# Supplementary Note: Substitutions in a Two-Helix Minibinder against TrbI

The target is the conjugation transfer protein TrbI from *Pseudoscardovia radai*.

Target sequence: MSWRDGRSRPVVRKVYFTEQEWGKACALWRAGGGHRTFSAHARELLMWGSVRRVVIPADTDRLAHEVARIGVNVNQVAHRVNARGHREPGDVQEMESLLREAVGILSRICKDAQDRIDGSGWQS

Starting binder: DIDRIEYIFRLAMAIVREGWEFVDDDDDDDEEIRKNLRLIEKHLRKFSRLMRKIEEIEEEEDQ

Computed backbone of the complex, before any changes:
């Protein structure tokens, strides 16, 4: 009987933490999104050493909130202009500013996606 | 999270739609708005391609 039968990852190693160290590790793991089990997350860091993967999920939540805020404000400008029946220079400036923010956020999201691709290949 | 990222994509598409409805076709004062709308659309297309690539890589790593 082989204790490795049926397992895709049979090698196990122990890691010891103090309670305070474990609290910090869990907080960082969950701040990074917590989308994977702790074991899968730890394995990625050891194999690929990419801190950017840990950060990307937390940034995604923040970026979603920012894009939602921009969307609400864009809708409010459009409704205000429609109710008034015309645009004012301040409406044009506000719309431009909101769309510039959206460009920056989407550029950041594309960069994060590219960094994830780059990190998956290991950087020796 | 992929579901969160898809939510962002849907929000950005709504922003683009609202932005183009705001723009006057022949108003030169709107040129920066048009530029930013085109950039958002460009990033959304690039993002879709990058996300497909990431899914392929993650599938290979899980094998």
């Amino acid at each position: 009987m082989s204790w490795r039968d049926g397992r895709s990852r049979p090698v196990v190693r122990k890691v010891y933490f103090t309670e305070q160290e474990w609290g910090k590790a869990c907080a960082l793991w969950r701040a990074g999104g917590g989308h994977r089990t702790f074991s899968a997350h730890a394995r990625e860091l050891l194999m690929w050493g990419s801190v950017r993967r840990v950060v990307i999920p937390a940034d995604t939540d923040r970026l979603a909130h920012e894009v939602a805020r921009i969307g609400v404000n864009v809708n409010q400008v459009a409704h205000r202009v429609n109710a008034r029946g015309h645009r004012e220079p301040g409406d044009v400036q506000e719309m431009e500013s909101l769309l510039r923010e959206a460009v920056g956020i989407l550029s950041r999201i594309c960069k994060d996606a590219q960094d994830r691709i780059d990190g998956s290949g290991w950087q020796s | 999270d992929i579901d969160r990222i898809e939510y962002i994509f849907r929000l950005a598409m709504a922003i683009v739609r609202e932005g183009w409805e705001f723009v006057d076709d022949d108003d030169d004062d709107d040129e920066e708005i048009r530029k930013n709308l085109r950039l958002i659309e460009k990033h959304l297309r690039k993002f879709s391609r990058l996300m497909r690539k990431i899914e392929e890589i993650e599938e290979e790593e899980d094998q």

All structures and all changes in binding described here are outputs of a computational model, not laboratory observations.

## The middle of helix 1, the loop and the start of helix 2

Design 1 carries two substitutions in binder helix 1, A12S and I15V. Per the model, the pair probably lowers affinity for the target, so the starting design remains the incumbent. I15 rests against target I70 and G71; the shorter V15 makes only marginal contact there. S12 still touches target L106, as A12 does. The binder shifts, and L50 and K53 lose contacts with C110 and I117. Valine's smaller side chain possibly fills this site less well, though the pair is not separated.

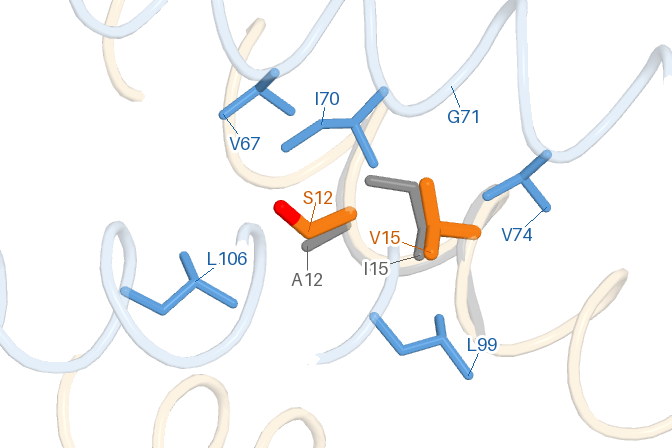
Close-up of I15V and A12S near target V67, I70, G71, V74, L99 and L106, with old side chains gray, new ones orange and target residues blue. Each close-up shows one of several predicted models, with close polar atoms joined by dashes; the text follows the consensus of the predictions, so the two can differ.

Design 2 combines I33H, near the start of helix 2, with E61Y, near the C-terminus. Incorporating both is predicted to reduce affinity by a wide margin, and the incumbent stands. I33 lies over target M95, E96 and L99, while E61 pairs with target R53 but sits close to the like-charged E44. With the substitutions, the model settles on no reliable placement, so no new contacts can be read. Tyrosine cannot replace the charge that E61 offers R53, but whether that matters more than the change at I33 is unresolved.

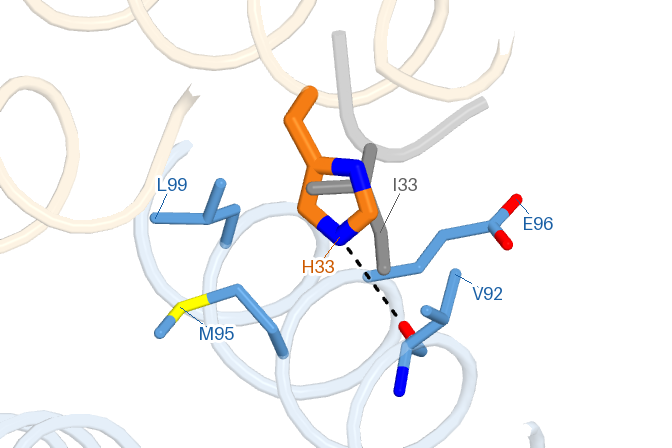
Close-up of I33H beside target V92, M95, E96 and L99.

Design 3 carries Y7M and F22D, at opposite ends of helix 1. Following these substitutions, the target is expected to be bound far worse than by the incumbent, which is retained. Y7 touches target A64. F22 covers R87, D91, V92 and M95, and its backbone hydrogen-bonds to R87. The variant has no dependable modelled pose. A likely contributor is the charge that D22 brings to a largely greasy site, although Y7M changes at the same time.

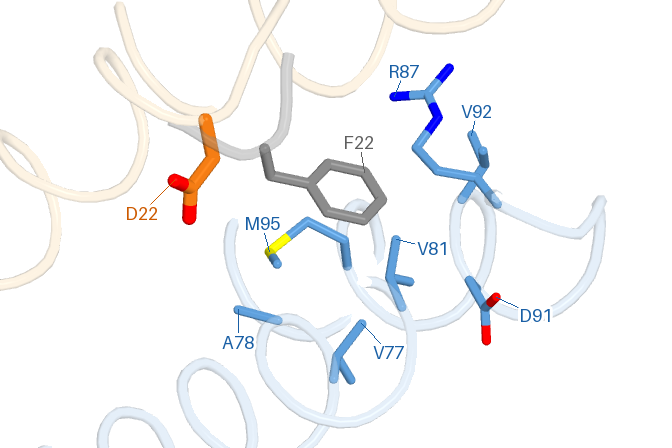
Close-up of F22D with target V77, A78, V81, R87, D91, V92 and M95, the variant laid onto the earlier design's pose.

Design 4 joins D27N, in the loop between the helices, to L37Y in helix 2. Predicted affinity for this variant goes down sharply, and the incumbent is unchanged. D27 forms a salt bridge with target R87, and L37 sits against target L99. Once more the model gives no trustworthy pose. Asparagine has no charge to pair with R87, and tyrosine is bulkier than leucine; either could contribute, and the design cannot say which.

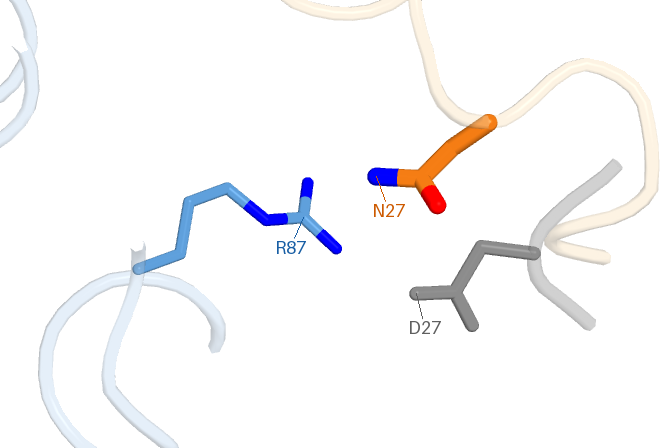
Close-up of D27N facing target R87, the variant laid onto the earlier design's pose.

## Around target G71, N75 and E96

Design 5 carries I15H in helix 1 and E32Q in helix 2. Per the model, the two together probably lower affinity for the target by a large amount, leaving the incumbent in place. H15 stays against I70 and G71, and its side chain hydrogen-bonds to the target backbone at V67 and G71. Q32 keeps contact with E96 without the like charge of E32. Nearby, however, E18 loses its hydrogen bond to N75, and I33 loses L99. A polar ring may suit the nonpolar surface at I15 poorly, despite its new hydrogen bonds.

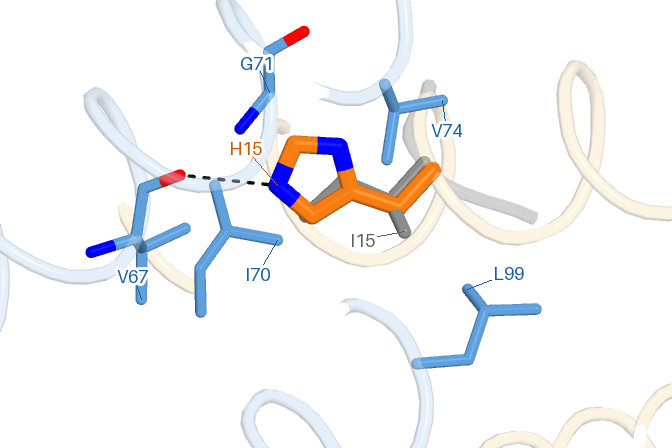
Close-up of I15H with target V67, I70, G71, V74 and L99.

Design 6 pairs I15L with E18F, one helical turn apart in helix 1. Incorporating them is predicted to reduce affinity, and the incumbent holds. L15 leaves I70 and G71 and rests on V74 instead. F18 touches V74 and N75, but the hydrogen bond that E18 makes to N75 is gone. In helix 2, H43 loses C110. Leucine is as greasy as isoleucine but differently branched, so shape may matter at position 15; the loss at position 18 is an equally open explanation.

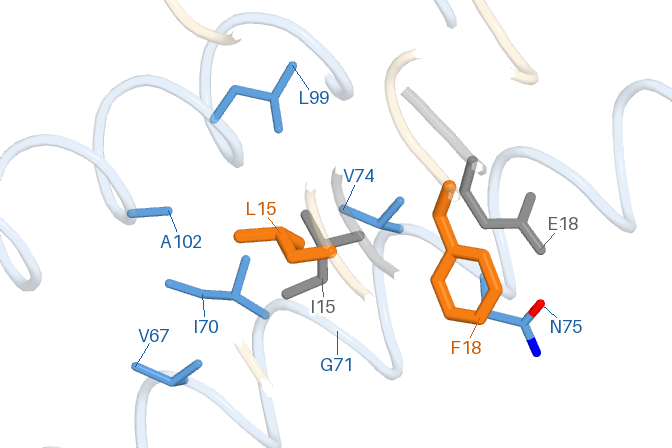
Close-up of I15L and E18F with target V67, I70, G71, V74, N75, L99 and A102.

Design 7 carries E18R in helix 1 and N36L in helix 2. Following both, the target is expected to be bound better than by the incumbent, and this design takes its place with both substitutions carried forward. R18 preserves the contact with V74 and the hydrogen bond to N75. L36 gives up V103 but reaches E96 and R100 while keeping L99, and binder E32 now forms a salt bridge with R100. Leucine's nonpolar side chain plausibly suits the surface near L99 better than asparagine, though the gain belongs to the pair.

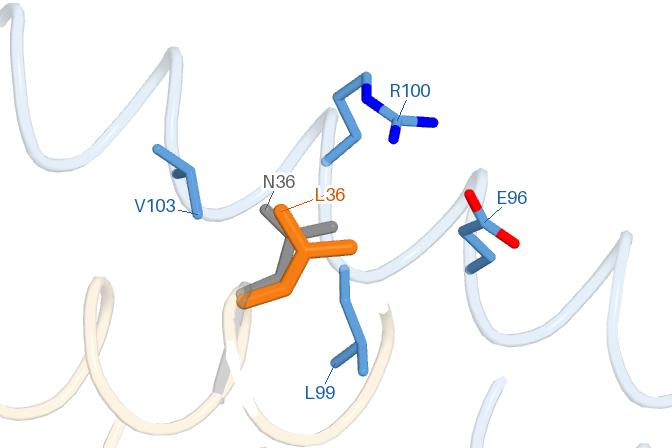
Close-up of N36L with target E96, L99, R100 and V103.

Design 8 introduces I15K and E32W on facing helices. Predicted affinity for this variant goes down by a wide margin, and the incumbent is kept. K15 leaves I70 and G71 for N75. W32 spreads over V92, M95 and E96 but cannot maintain the salt bridge from E32 to R100. The binder shifts, costing R4, Y7 and I8 contacts with T60, A64 and L63. A charged lysine is probably a poor fit for the nonpolar site at position 15, but the tryptophan may share the blame.

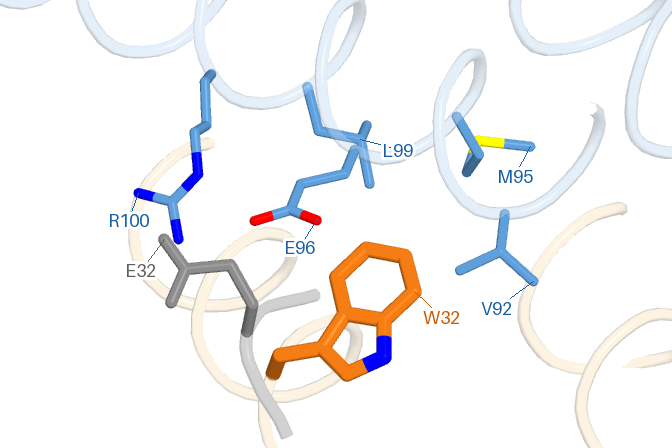
Close-up of E32W with target V92, M95, E96, L99 and R100.

## From the R87 end to the middle of helix 2

Design 9 carries F22R, at the end of helix 1, and L39F in helix 2. Per the model, the pair probably lowers affinity for the target, and severely; the incumbent stays. F22 covers target V77, R87, D91, V92 and M95, while L39 touches V103. The model finds no convincing pose for the variant. Arginine, like the aspartate of design 3, puts a charge where an aromatic ring meets mostly nonpolar residues, which may be the problem, but L39F is not excluded.

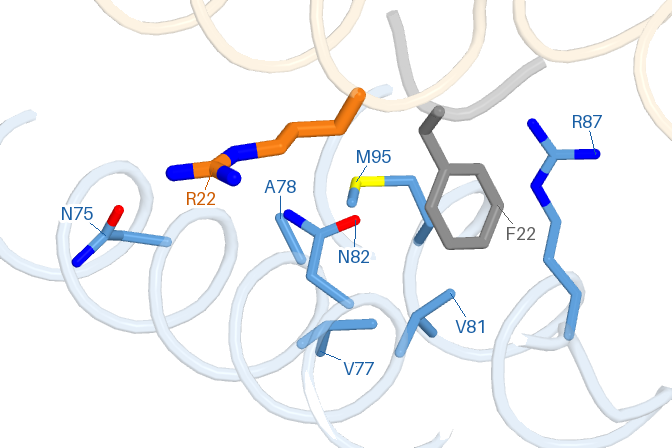
Close-up of F22R with target N75, V77, A78, V81, N82, R87 and M95.

Design 10 combines L11E in helix 1 with D24V in the loop. Incorporating the two is predicted to reduce affinity, so neither is carried forward. L11 lies on target V67 and A68; E11 retains only V67. D24 has just a marginal contact with R87, and V24 has no lasting one. Small gains appear elsewhere, from Y7 to A68 and from L36 to V103. Placing a charged glutamate against nonpolar V67 is a reasonable suspect.

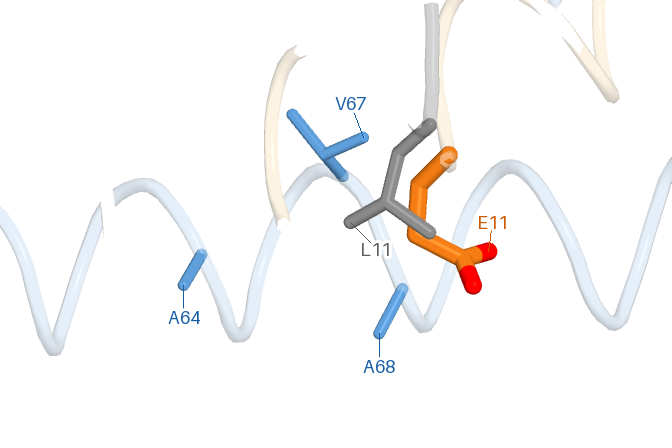
Close-up of L11E with target A64, V67 and A68.

Design 11 carries I33T and H43R, both in helix 2. Following them, the target is expected to be bound better than by the incumbent, and the design becomes the new incumbent. T33 makes only light contact with V92, M95, E96 and L99, less than I33 does. R43 stays on L106, touches C110 and gains a hydrogen bond to S107. That polar contact may offset what position 33 gives up, but the two effects are not isolated.

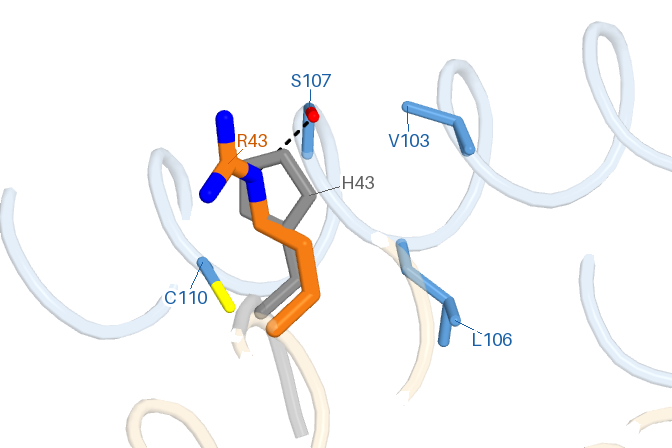
Close-up of H43R with target V103, L106, S107 and C110.

Design 12 joins D28E, at the start of helix 2, to F47L farther along it. Predicted affinity for this variant goes up, and both substitutions enter the new incumbent. Position 28 has no lasting target contact before or after. L47 keeps F47's contact with I109 and adds C110, while R4 loses part of its contact with D61. The smaller leucine may fit better beside I109 and C110, although D28E is not tested alone.

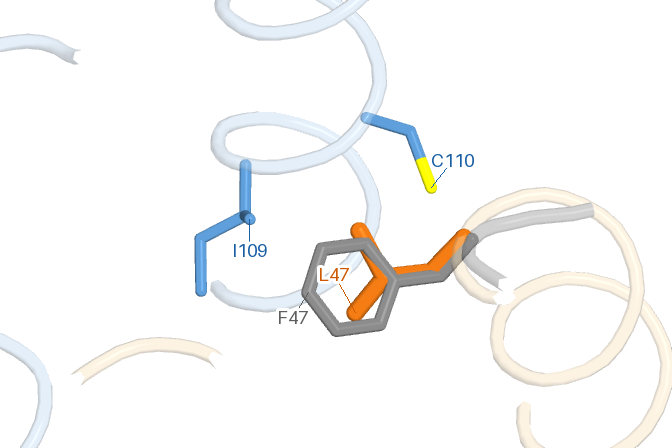
Close-up of F47L with target I109 and C110, the old binder laid onto the new pose.

## The far half of helix 2, the chain ends and the loop

Design 13 carries M51L and I54D in helix 2. Per the model, the pair probably lowers affinity for the target, and the incumbent remains. I54 sits among A113, R116 and I117; D54 abandons all three and lies against target R52. M51's slight contact with A113 also disappears, and L47, L50 and K53 each lose a neighbor. Aspartate's charge is probably ill suited to the nonpolar contacts that I54 makes.

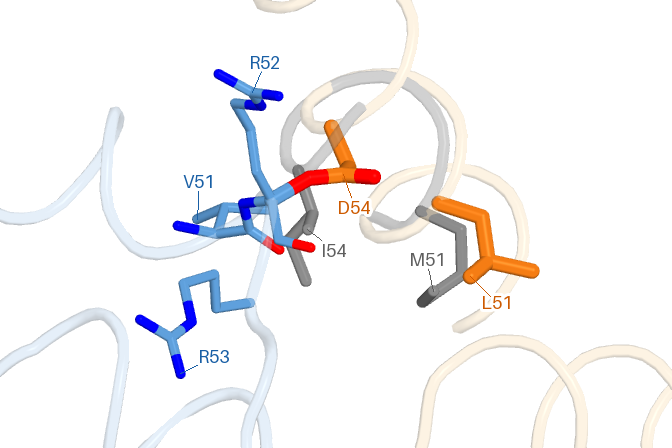
Close-up of I54D and M51L with target V51, R52 and R53, the old binder laid onto the new pose.

Design 14 combines F9I in helix 1 with E59R near the end of helix 2. Incorporating both is predicted not to alter affinity appreciably, and the incumbent is retained. Neither position has a lasting target contact, before or after, which fits the result. The loop's D24 does lose its salt bridge with R87, without a visible penalty in the prediction.

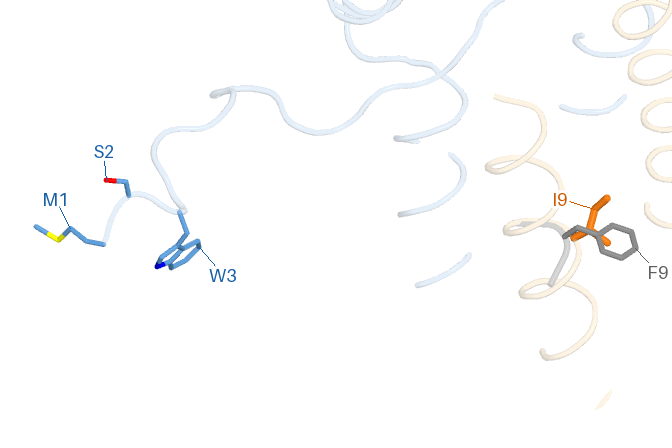
Close-up of F9I with target M1, S2 and W3.

Design 15 carries I2F and R4W, at the start of helix 1. Following these substitutions, the target is expected to be bound about as well as by the incumbent, which stays. F2 loses a faint contact with R116. R4 forms a salt bridge with D61; W4 cannot, but its large ring touches T60, D61, A64 and H65. The broader contact may compensate for the lost charge pairing.

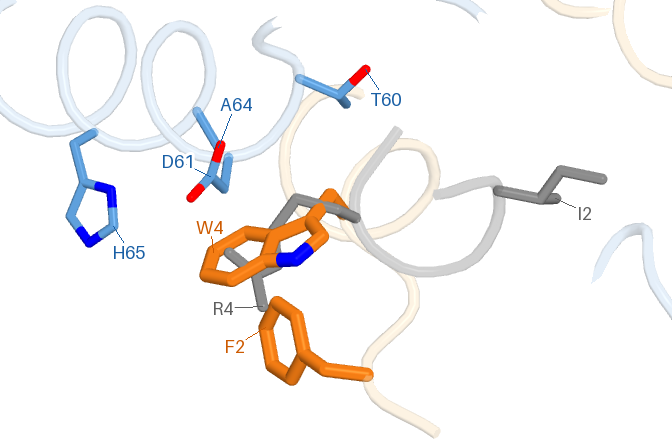
Close-up of R4W and I2F with target T60, D61, A64 and H65, the old binder laid onto the new pose.

Design 16 pairs D27E in the loop with E61Q near the C-terminus. Predicted affinity for this variant stays about the same, and the incumbent is unchanged. E27 keeps the negative charge but only grazes R87, and D24 loses its salt bridge there too. Q61 drops a slight contact with R52. D30 is another acidic partner for R87, so redundancy may soften these losses.

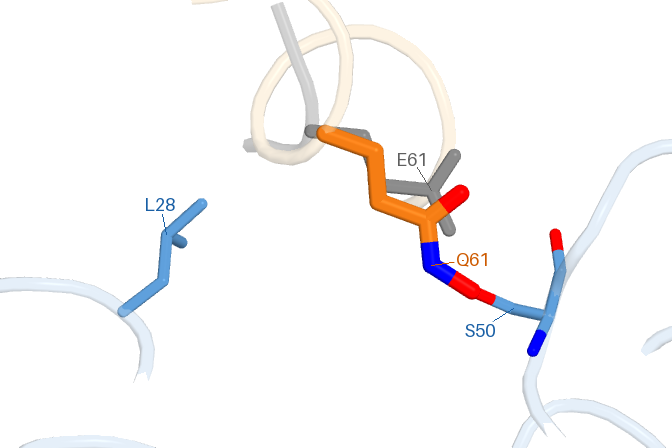
Close-up of E61Q with target L28 and S50, the old binder laid onto the new pose.

Design 17 carries I40Y and I54Y, both in helix 2. Per the model, the pair probably lowers affinity for the target by a wide margin, and neither is carried forward. Y40 keeps V103 and L106, trading L99 for A102. Y54 leaves A113, R116 and I117 for V51. The binder shifts, and A12, L47 and I57 lose contacts with L106, C110 and I117. Tyrosine's bulk may be hard to fit at one or both positions.

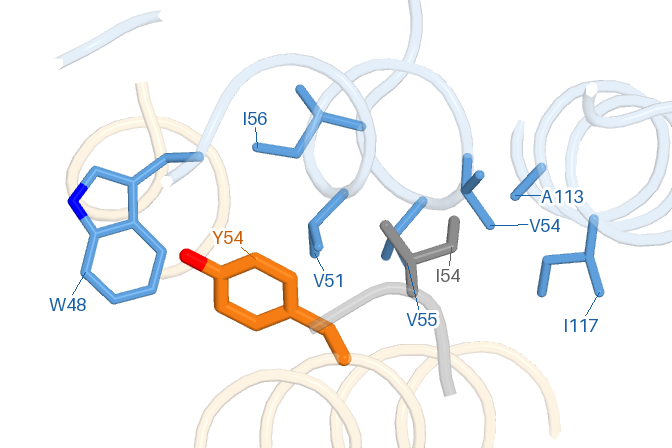
Close-up of I54Y with target W48, V51, V54, V55, I56, A113 and I117.

## The complete interface

The overall best is the design 12 variant, which combines E18R, N36L, I33T, H43R, D28E and F47L. It is predicted to bind far better than the starting design.

Final binder: DIDRIEYIFRLAMAIVRRGWEFVDDDDEDDEETRKLLRLIEKRLRKLSRLMRKIEEIEEEEDQ

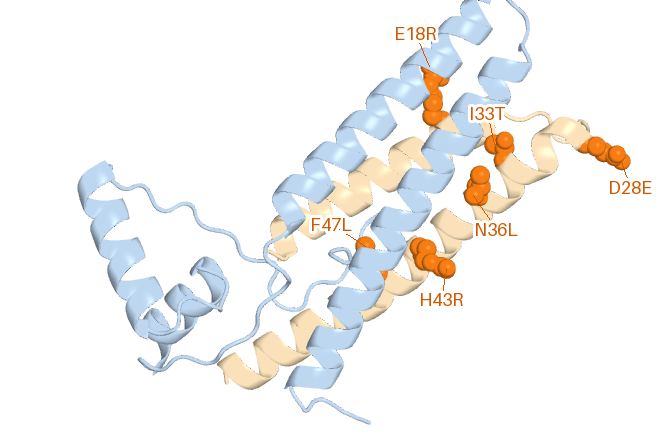
The whole final complex, with the target pale blue, the binder pale orange and the side chains that differ from the start shown as orange spheres.

## What this target wants from a binder

The predictions favor two helices presenting a nonpolar face, with charged and polar groups around it. In helix 1, I8, L11 and I15 cover L63 to G71, and F22 covers V77, V92 and M95. Isoleucine is the safest choice at 15: valine, leucine, histidine and lysine all accompany losses, though always with a second substitution. An aromatic ring is favored at 22, where both charged replacements coincide with large losses.

In helix 2, the predictions favor leucine at 36 and 47 and isoleucine at 40 and 54, facing the stretch from E96 to I117. Aspartate or tyrosine at 54 is best avoided, with the caution that each arrives with a partner. Position 33 tolerates threonine in a winning pair, so its nonpolar contact seems less essential.

Arginine is favored at 18, near N75, and at 43, near S107, while E32 can pair with R100. Acidic loop residues suit R87, yet weakening individual pairings there does not always cost predicted affinity. Position 4 accepts either arginine or tryptophan in the pairings tried. The main hazards are charge placed against the nonpolar surface and bulk that displaces the helices.